Student: The target is single-stranded DNA-binding protein from Lactobacillaceae: MINIVALTGRLTKDIELRYTANGSAVSSFTLAVNRQFTNRNGDREADFINCVIWRKAAENLAKYTHKGSLIGLDGRVQTRTYENSEGKRMYITEIVVNNFSLLEPKPKGQGDPDVTDNDLPF
The starting nanobody, numbered sequentially, is: QVQLQESGGGSVQAGGSLTLSCAASGYISSDYAIGWFRQAPGKENEGVAAIFLRNGRTTYADSVKGRFTISRDNAKDTVYLRMNSLKPEDTAIYYCASVDPSFPGIPIVNYWGQGTQVTVSS

A model of the two together, with the target as the first chain:
């Protein structure tokens, strides 16, 4: 069935990589996605979307971004459950990122030509 | 900064016993577990046992159930692995680790110890 998400937003923190016991990279991060409208106080609210990214894509995201970086991403919604240390069942809904793109201009003279080997894969 | 330091490794004859210790310094979230992994030459890391920091719940690999016991000293932030009825196939480097359990079946390790050798001769 259809399960696709495309988002543009800003990272709320630097990407922190963690690793599975066998060495695969992973990061859980939050994407701040501005809403289309301002509220009655003139403020633009945001949705804070939980995301997870794995393996090489996680490493690339960590390497080429920082807190506040504007990115586009696509992925799918996934749920997972687990029993925490108190025996309580936890329910997590998150976007599993397939691809991302940097959407900010790069500083001149600091090219990194391999940042998107698959910049047209979507 | 979290540091995990193992001790208690060594050589023993089959059928013997050893107790490993893991001393933790620094802050580790009570939502995590402290566990033991082992790596025999030419093999991948294998999870051995873990104890949840919040409630003391334990888990064991099938290969060690009934022979190994994991426990925690509440006063000292030390985790113990008592290994009884040791077999030559238990020979490995044993690593203490802090583990995020929120991804079922996929142990994410936040911090590793340095490892301690256990050798079981036949």

Tutor: Every structure and outcome here is a computed prediction, untested by experiment.

Student: Binder P107 rests against target A21 and shares a backbone hydrogen bond with it, while N110 grazes target R18. How do P107->M and N110->D look for binding?

Tutor: Promising: predicted binding improves, making this the baseline. M107 keeps the backbone bond, D110 forms a salt bridge with R18, and binder D100 now packs against that arginine. The added charge pair probably helps, though neither mutation is tested alone.

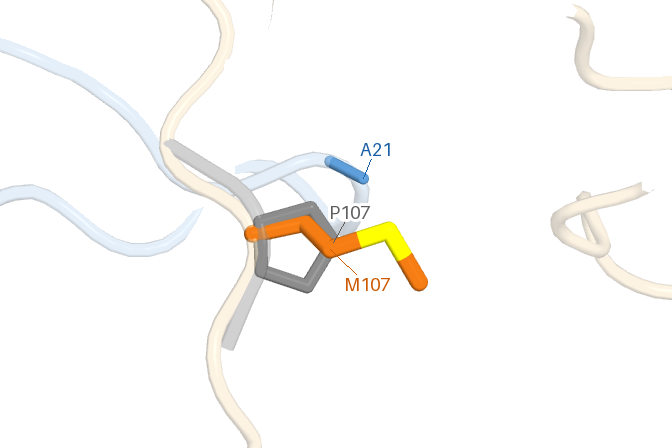
P107->M beside target A21, with the old side chain gray, the new one orange and target residues blue. Each close-up shows one of several predicted models, with close polar atoms joined by dashes; the text follows the consensus of the predictions, so the two can differ.

Student: Binder D31 skims target S85, N55 hydrogen-bonds to its backbone, I108 touches target R18 and V26, and V109 meets target Y19 and A21. How would you describe the impact of D31->I, N55->L, I108->V and V109->A?

Tutor: Strongly negative, most likely. The variant has no reliable pose, so contacts cannot explain the loss.

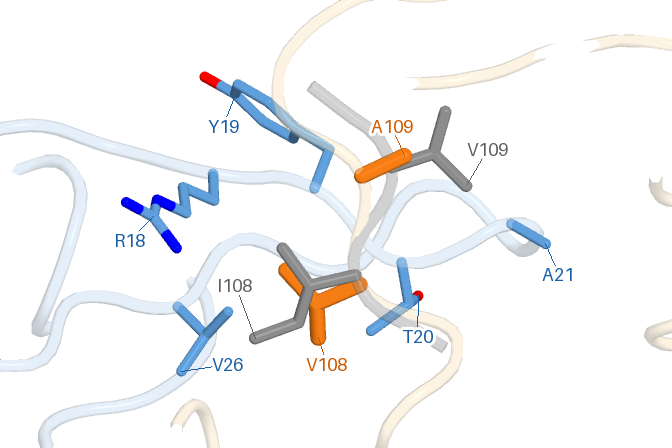
I108->V and V109->A with target R18, Y19, A21 and V26.

Student: Binder P104 leans on target R80, and I106 on target W54. Say what P104->L and I106->V do to the interaction.

Tutor: They loosen it in the prediction. V106 still reaches W54, but L104 finds no stable partner. Losing the R80 contact with nothing in its place may be the cost.

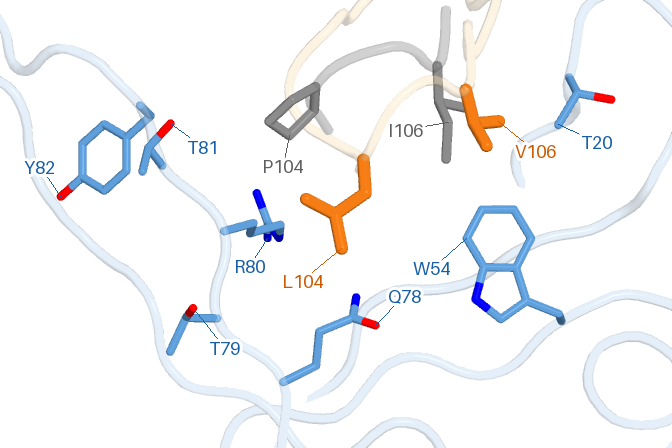
P104->L and I106->V near target W54, R80 and Y82.

Student: Those same contacts are in play, along with binder I108 on target R18 and V26, and D110's bridge to R18. P104->Q, I106->V, I108->V and D110->W: keep or toss?

Tutor: Toss; predicted binding worsens sharply, and no dependable pose emerges. Trading a salt bridge for a bulky ring could contribute, but the effects cannot be separated.

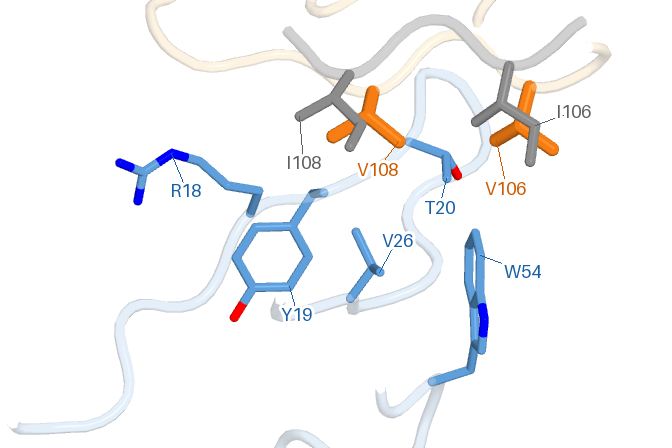
I108->V and I106->V near target R18, V26 and W54.

Student: Binder D100 forms a salt bridge with target R18, and P104 touches target R80. How do D100->G and P104->L look?

Tutor: Very poor; computed binding deteriorates greatly, and the placement is uncertain. Perhaps this baseline cannot make up for disturbing both contacts.

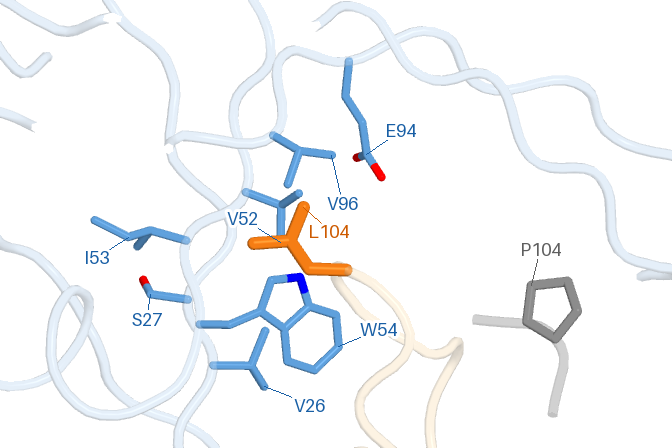
P104->L laid onto the earlier pose, near target V26, V52 and W54.

Student: Binder N55 bonds to target S85, P101 brushes target Y82, I106 meets target W54, and I108 meets target R18 and V26. What is the impact of N55->G, P101->F, I106->V and I108->V?

Tutor: Positive, most likely, and this becomes the baseline. G55 lets go, F101 still only brushes Y82, V106 sits against target T20, and V108 keeps R18. Binder R57 and S102 gain hydrogen bonds to target N84 and R80 respectively, and binder F103 reaches target V26. The benefit may come from these neighbors settling better.

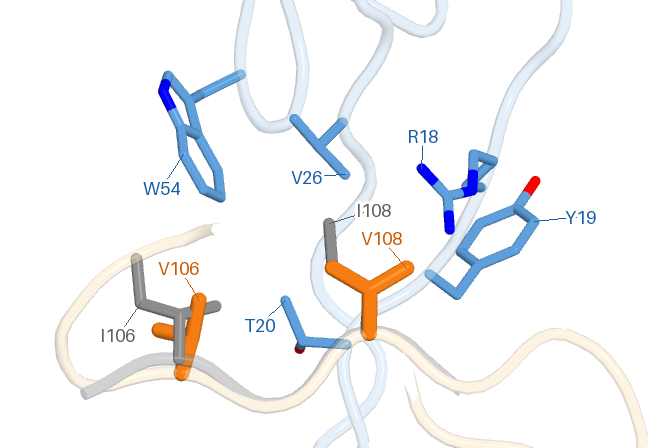
I108->V and I106->V with target R18, T20, V26 and W54.

Student: Binder R57 holds target E83 and N84, while F101, S102 and P104 lie along target R80 and Y82. Say what R57->H, F101->Y, S102->M and P104->Y do.

Tutor: They greatly loosen the modelled interaction, leaving no trustworthy pose. Plausibly, histidine cannot replace arginine's salt bridge to E83, nor methionine serine's side-chain hydrogen bond to R80.

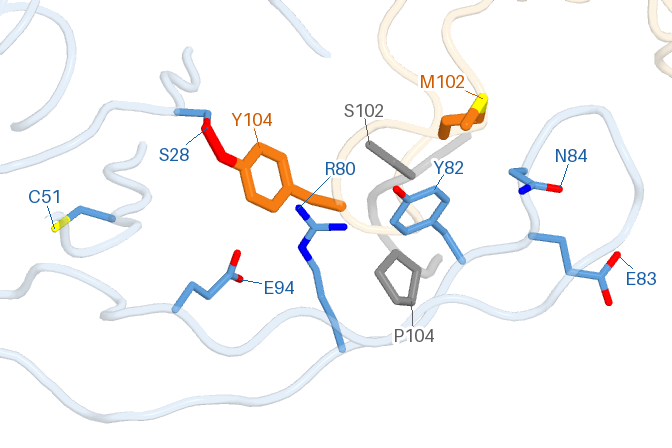
S102->M and P104->Y near target S28, R80 and Y82.

Student: Binder S102 hydrogen-bonds to target R80 and touches Y82, and M107 pairs backbones with target A21. S102->G and M107->P: keep or toss?

Tutor: Toss; expected binding is far worse. Both backbone bonds survive, but the serine's side-chain contacts vanish and binder F103 leaves R80. Glycine's flexibility may also unsettle the loop, though the proline could share the blame.

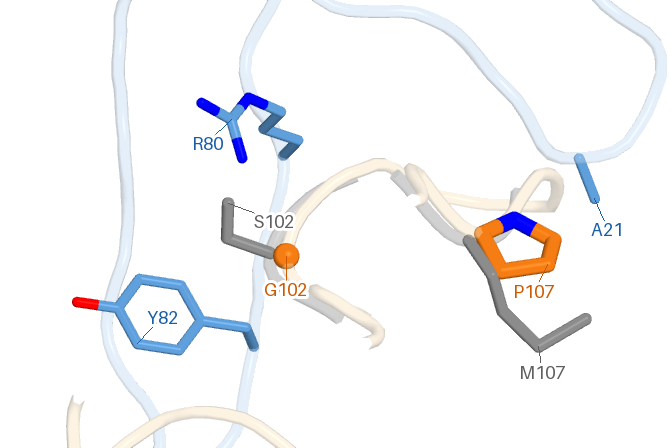
S102->G and M107->P with target A21, R80 and Y82.

Student: Binder F52 rests on target S85, and D100 pairs with target R18. How do F52->Y and D100->K look?

Tutor: Very poor; predicted binding falls steeply, with no credible pose. Lysine would put a positive charge beside R18, so repulsion is a reasonable guess.

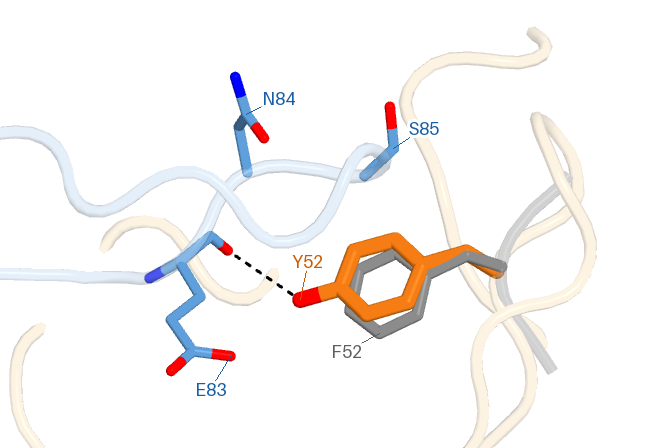
F52->Y beside target E83, N84 and S85.

Student: Binder S30 hardly reaches target S85, while F103 nestles among target V26, W54 and R80. How would you describe the impact of S30->T and F103->L?

Tutor: Strongly negative, most likely. T30 stays marginal, L103 retains only V26, and binder S102 loses its side-chain bond to R80. Leucine probably cannot span this patch as the broad aromatic ring does.

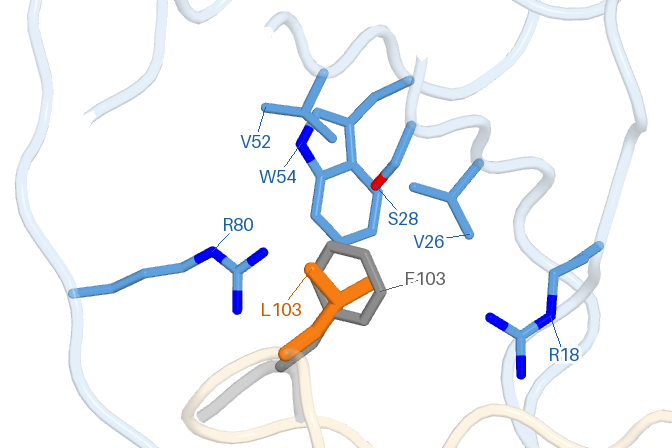
F103->L among target V26, W54 and R80.

Student: Again binder S30 is just within reach of target S85, and D100 pairs with target R18. Say what S30->T and D100->Y do.

Tutor: They loosen the predicted interaction severely, and no pose is convincing. Tyrosine removes the charge and may crowd R18, although the threonine cannot be cleared.

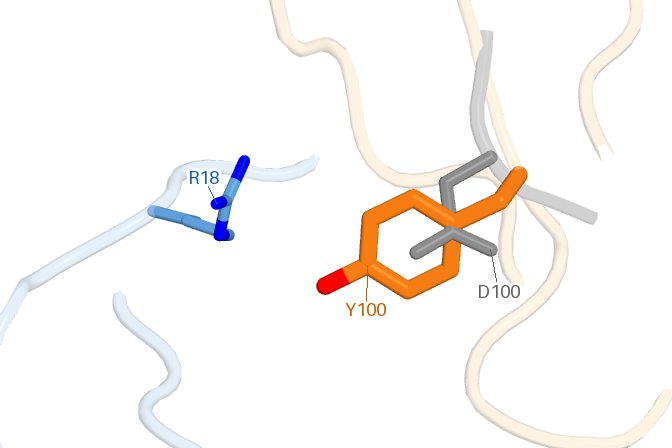
D100->Y beside target R18.

Student: Binder Y32 hydrogen-bonds to target R18, R54 pairs with target E86, S102 engages target R80 and Y82, and V106 touches target T20. Y32->F, R54->T, S102->T and V106->L: keep or toss?

Tutor: Toss; computed binding worsens greatly. T102 preserves serine's contacts, but F32 and L106 have no lasting partners, and T54 loses the E86 salt bridge. Removing the tyrosine hydroxyl and the arginine charge probably contributes.

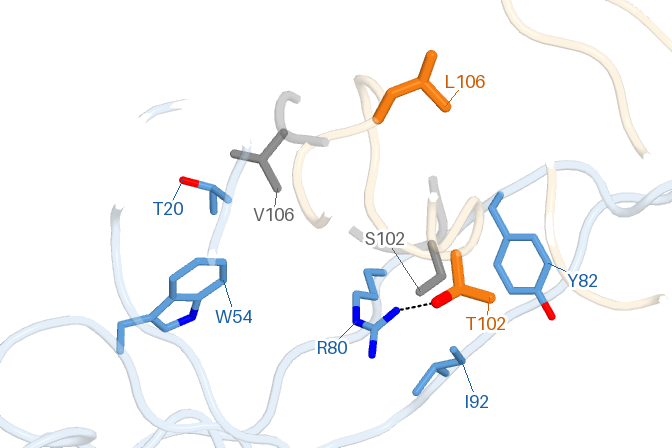
S102->T and V106->L near target T20, W54, R80 and Y82.

Student: Binder V108 lies against target R18, with which D110 forms a salt bridge. How do V108->I and D110->T look?

Tutor: Poor; predicted binding deteriorates. I108 adds contact with target V26, but T110 only grazes R18. As with the earlier gain, this suggests that the negative charge at 110 is useful.

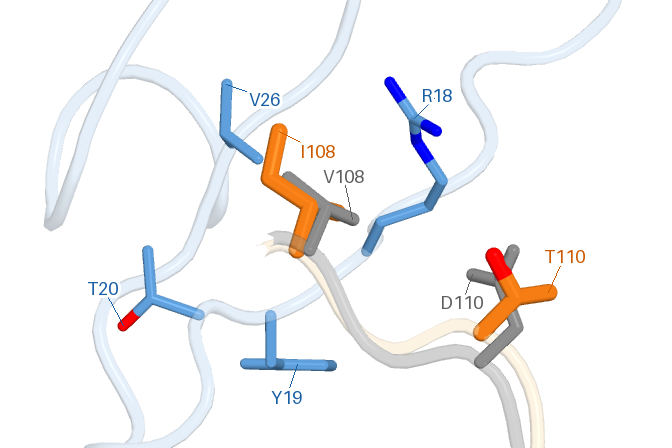
V108->I and D110->T with target R18 and V26.

Student: Binder S102 meets target R80 and Y82, and F103 meets target V26, W54 and R80. What is the impact of S102->V and F103->I?

Tutor: Heavily negative, most likely. Both new residues lean on target R18, and I103 also touches target V26, S27 and S28. Binder Y32 loses its bond to R18. The new aliphatic packing seems a poor substitute for the hydroxyl and the ring.

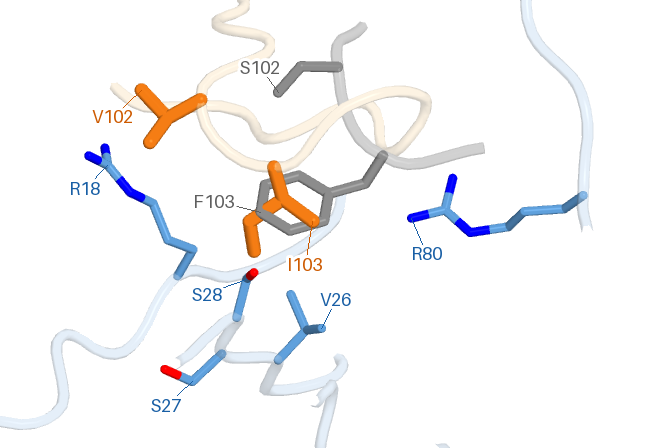
F103->I and S102->V near target R18, V26 and S28, with the old binder laid onto the new pose.

Student: Binder D100 still pairs with target R18, and P104 rests on target R80. Say what D100->G and P104->L do on this baseline.

Tutor: They tighten the predicted interaction and are kept. The pose shifts: G100 scarcely meets R18, but binder F101's backbone bonds to it. L104 packs against target S28 and N50, with a backbone bond to R80. Binder S102 leaves target R80 and Y82 to hydrogen-bond with S28. This same pair fares far worse on the earlier baseline, so the mutations at 55, 101, 106 and 108, as a group, apparently permit the rearrangement.

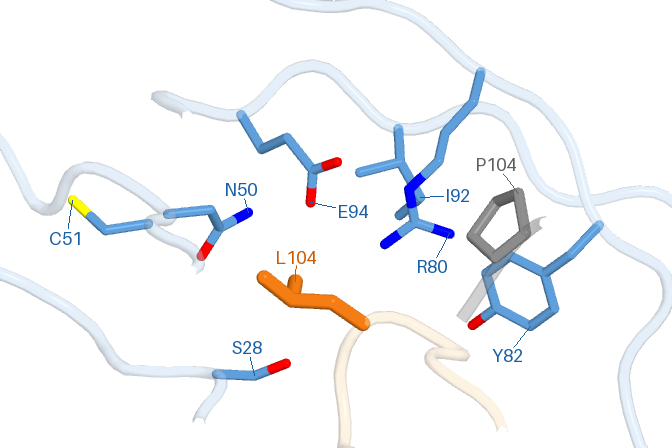
P104->L near target S28, N50 and R80, with the old binder laid onto the new pose.

Student: Which design is best overall?

Tutor: That variant, predicted to bind far better than the start. It carries N55->G, D100->G, P101->F, P104->L, I106->V, P107->M, I108->V and N110->D: QVQLQESGGGSVQAGGSLTLSCAASGYISSDYAIGWFRQAPGKENEGVAAIFLRGGRTTYADSVKGRFTISRDNAKDTVYLRMNSLKPEDTAIYYCASVGFSFLGVMVVDYWGQGTQVTVSS

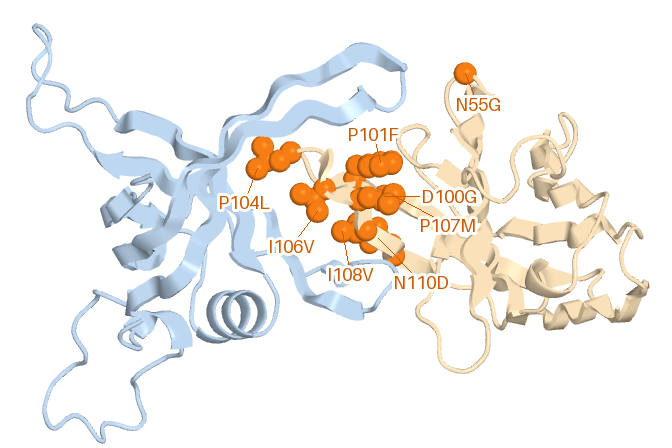
The final complex, with the target pale blue, the binder pale orange and changed side chains as orange spheres.

Student: What does this target want from a binder?

Tutor: The predictions favor surrounding target R18 with an acid at binder 110, a tyrosine hydroxyl at 32 and a branched hydrophobic residue at 108. Along the target's strands, they favor a small hydroxyl side chain at binder 102, an aromatic ring at 103, valine at 106, and V109's backbone pairing with target Y19. Binder arginines 54 and 57 suit target E86 and E83, while framework F37, N45 and W112 gather around target A21.

They disfavor variants that put lysine or tyrosine at 100, or remove the hydroxyl at 102, the ring at 103 or the charge at 110, though each of these comes with other mutations. Glycine at 100 with leucine at 104 is favored only alongside the changes that seem to let the loop resettle.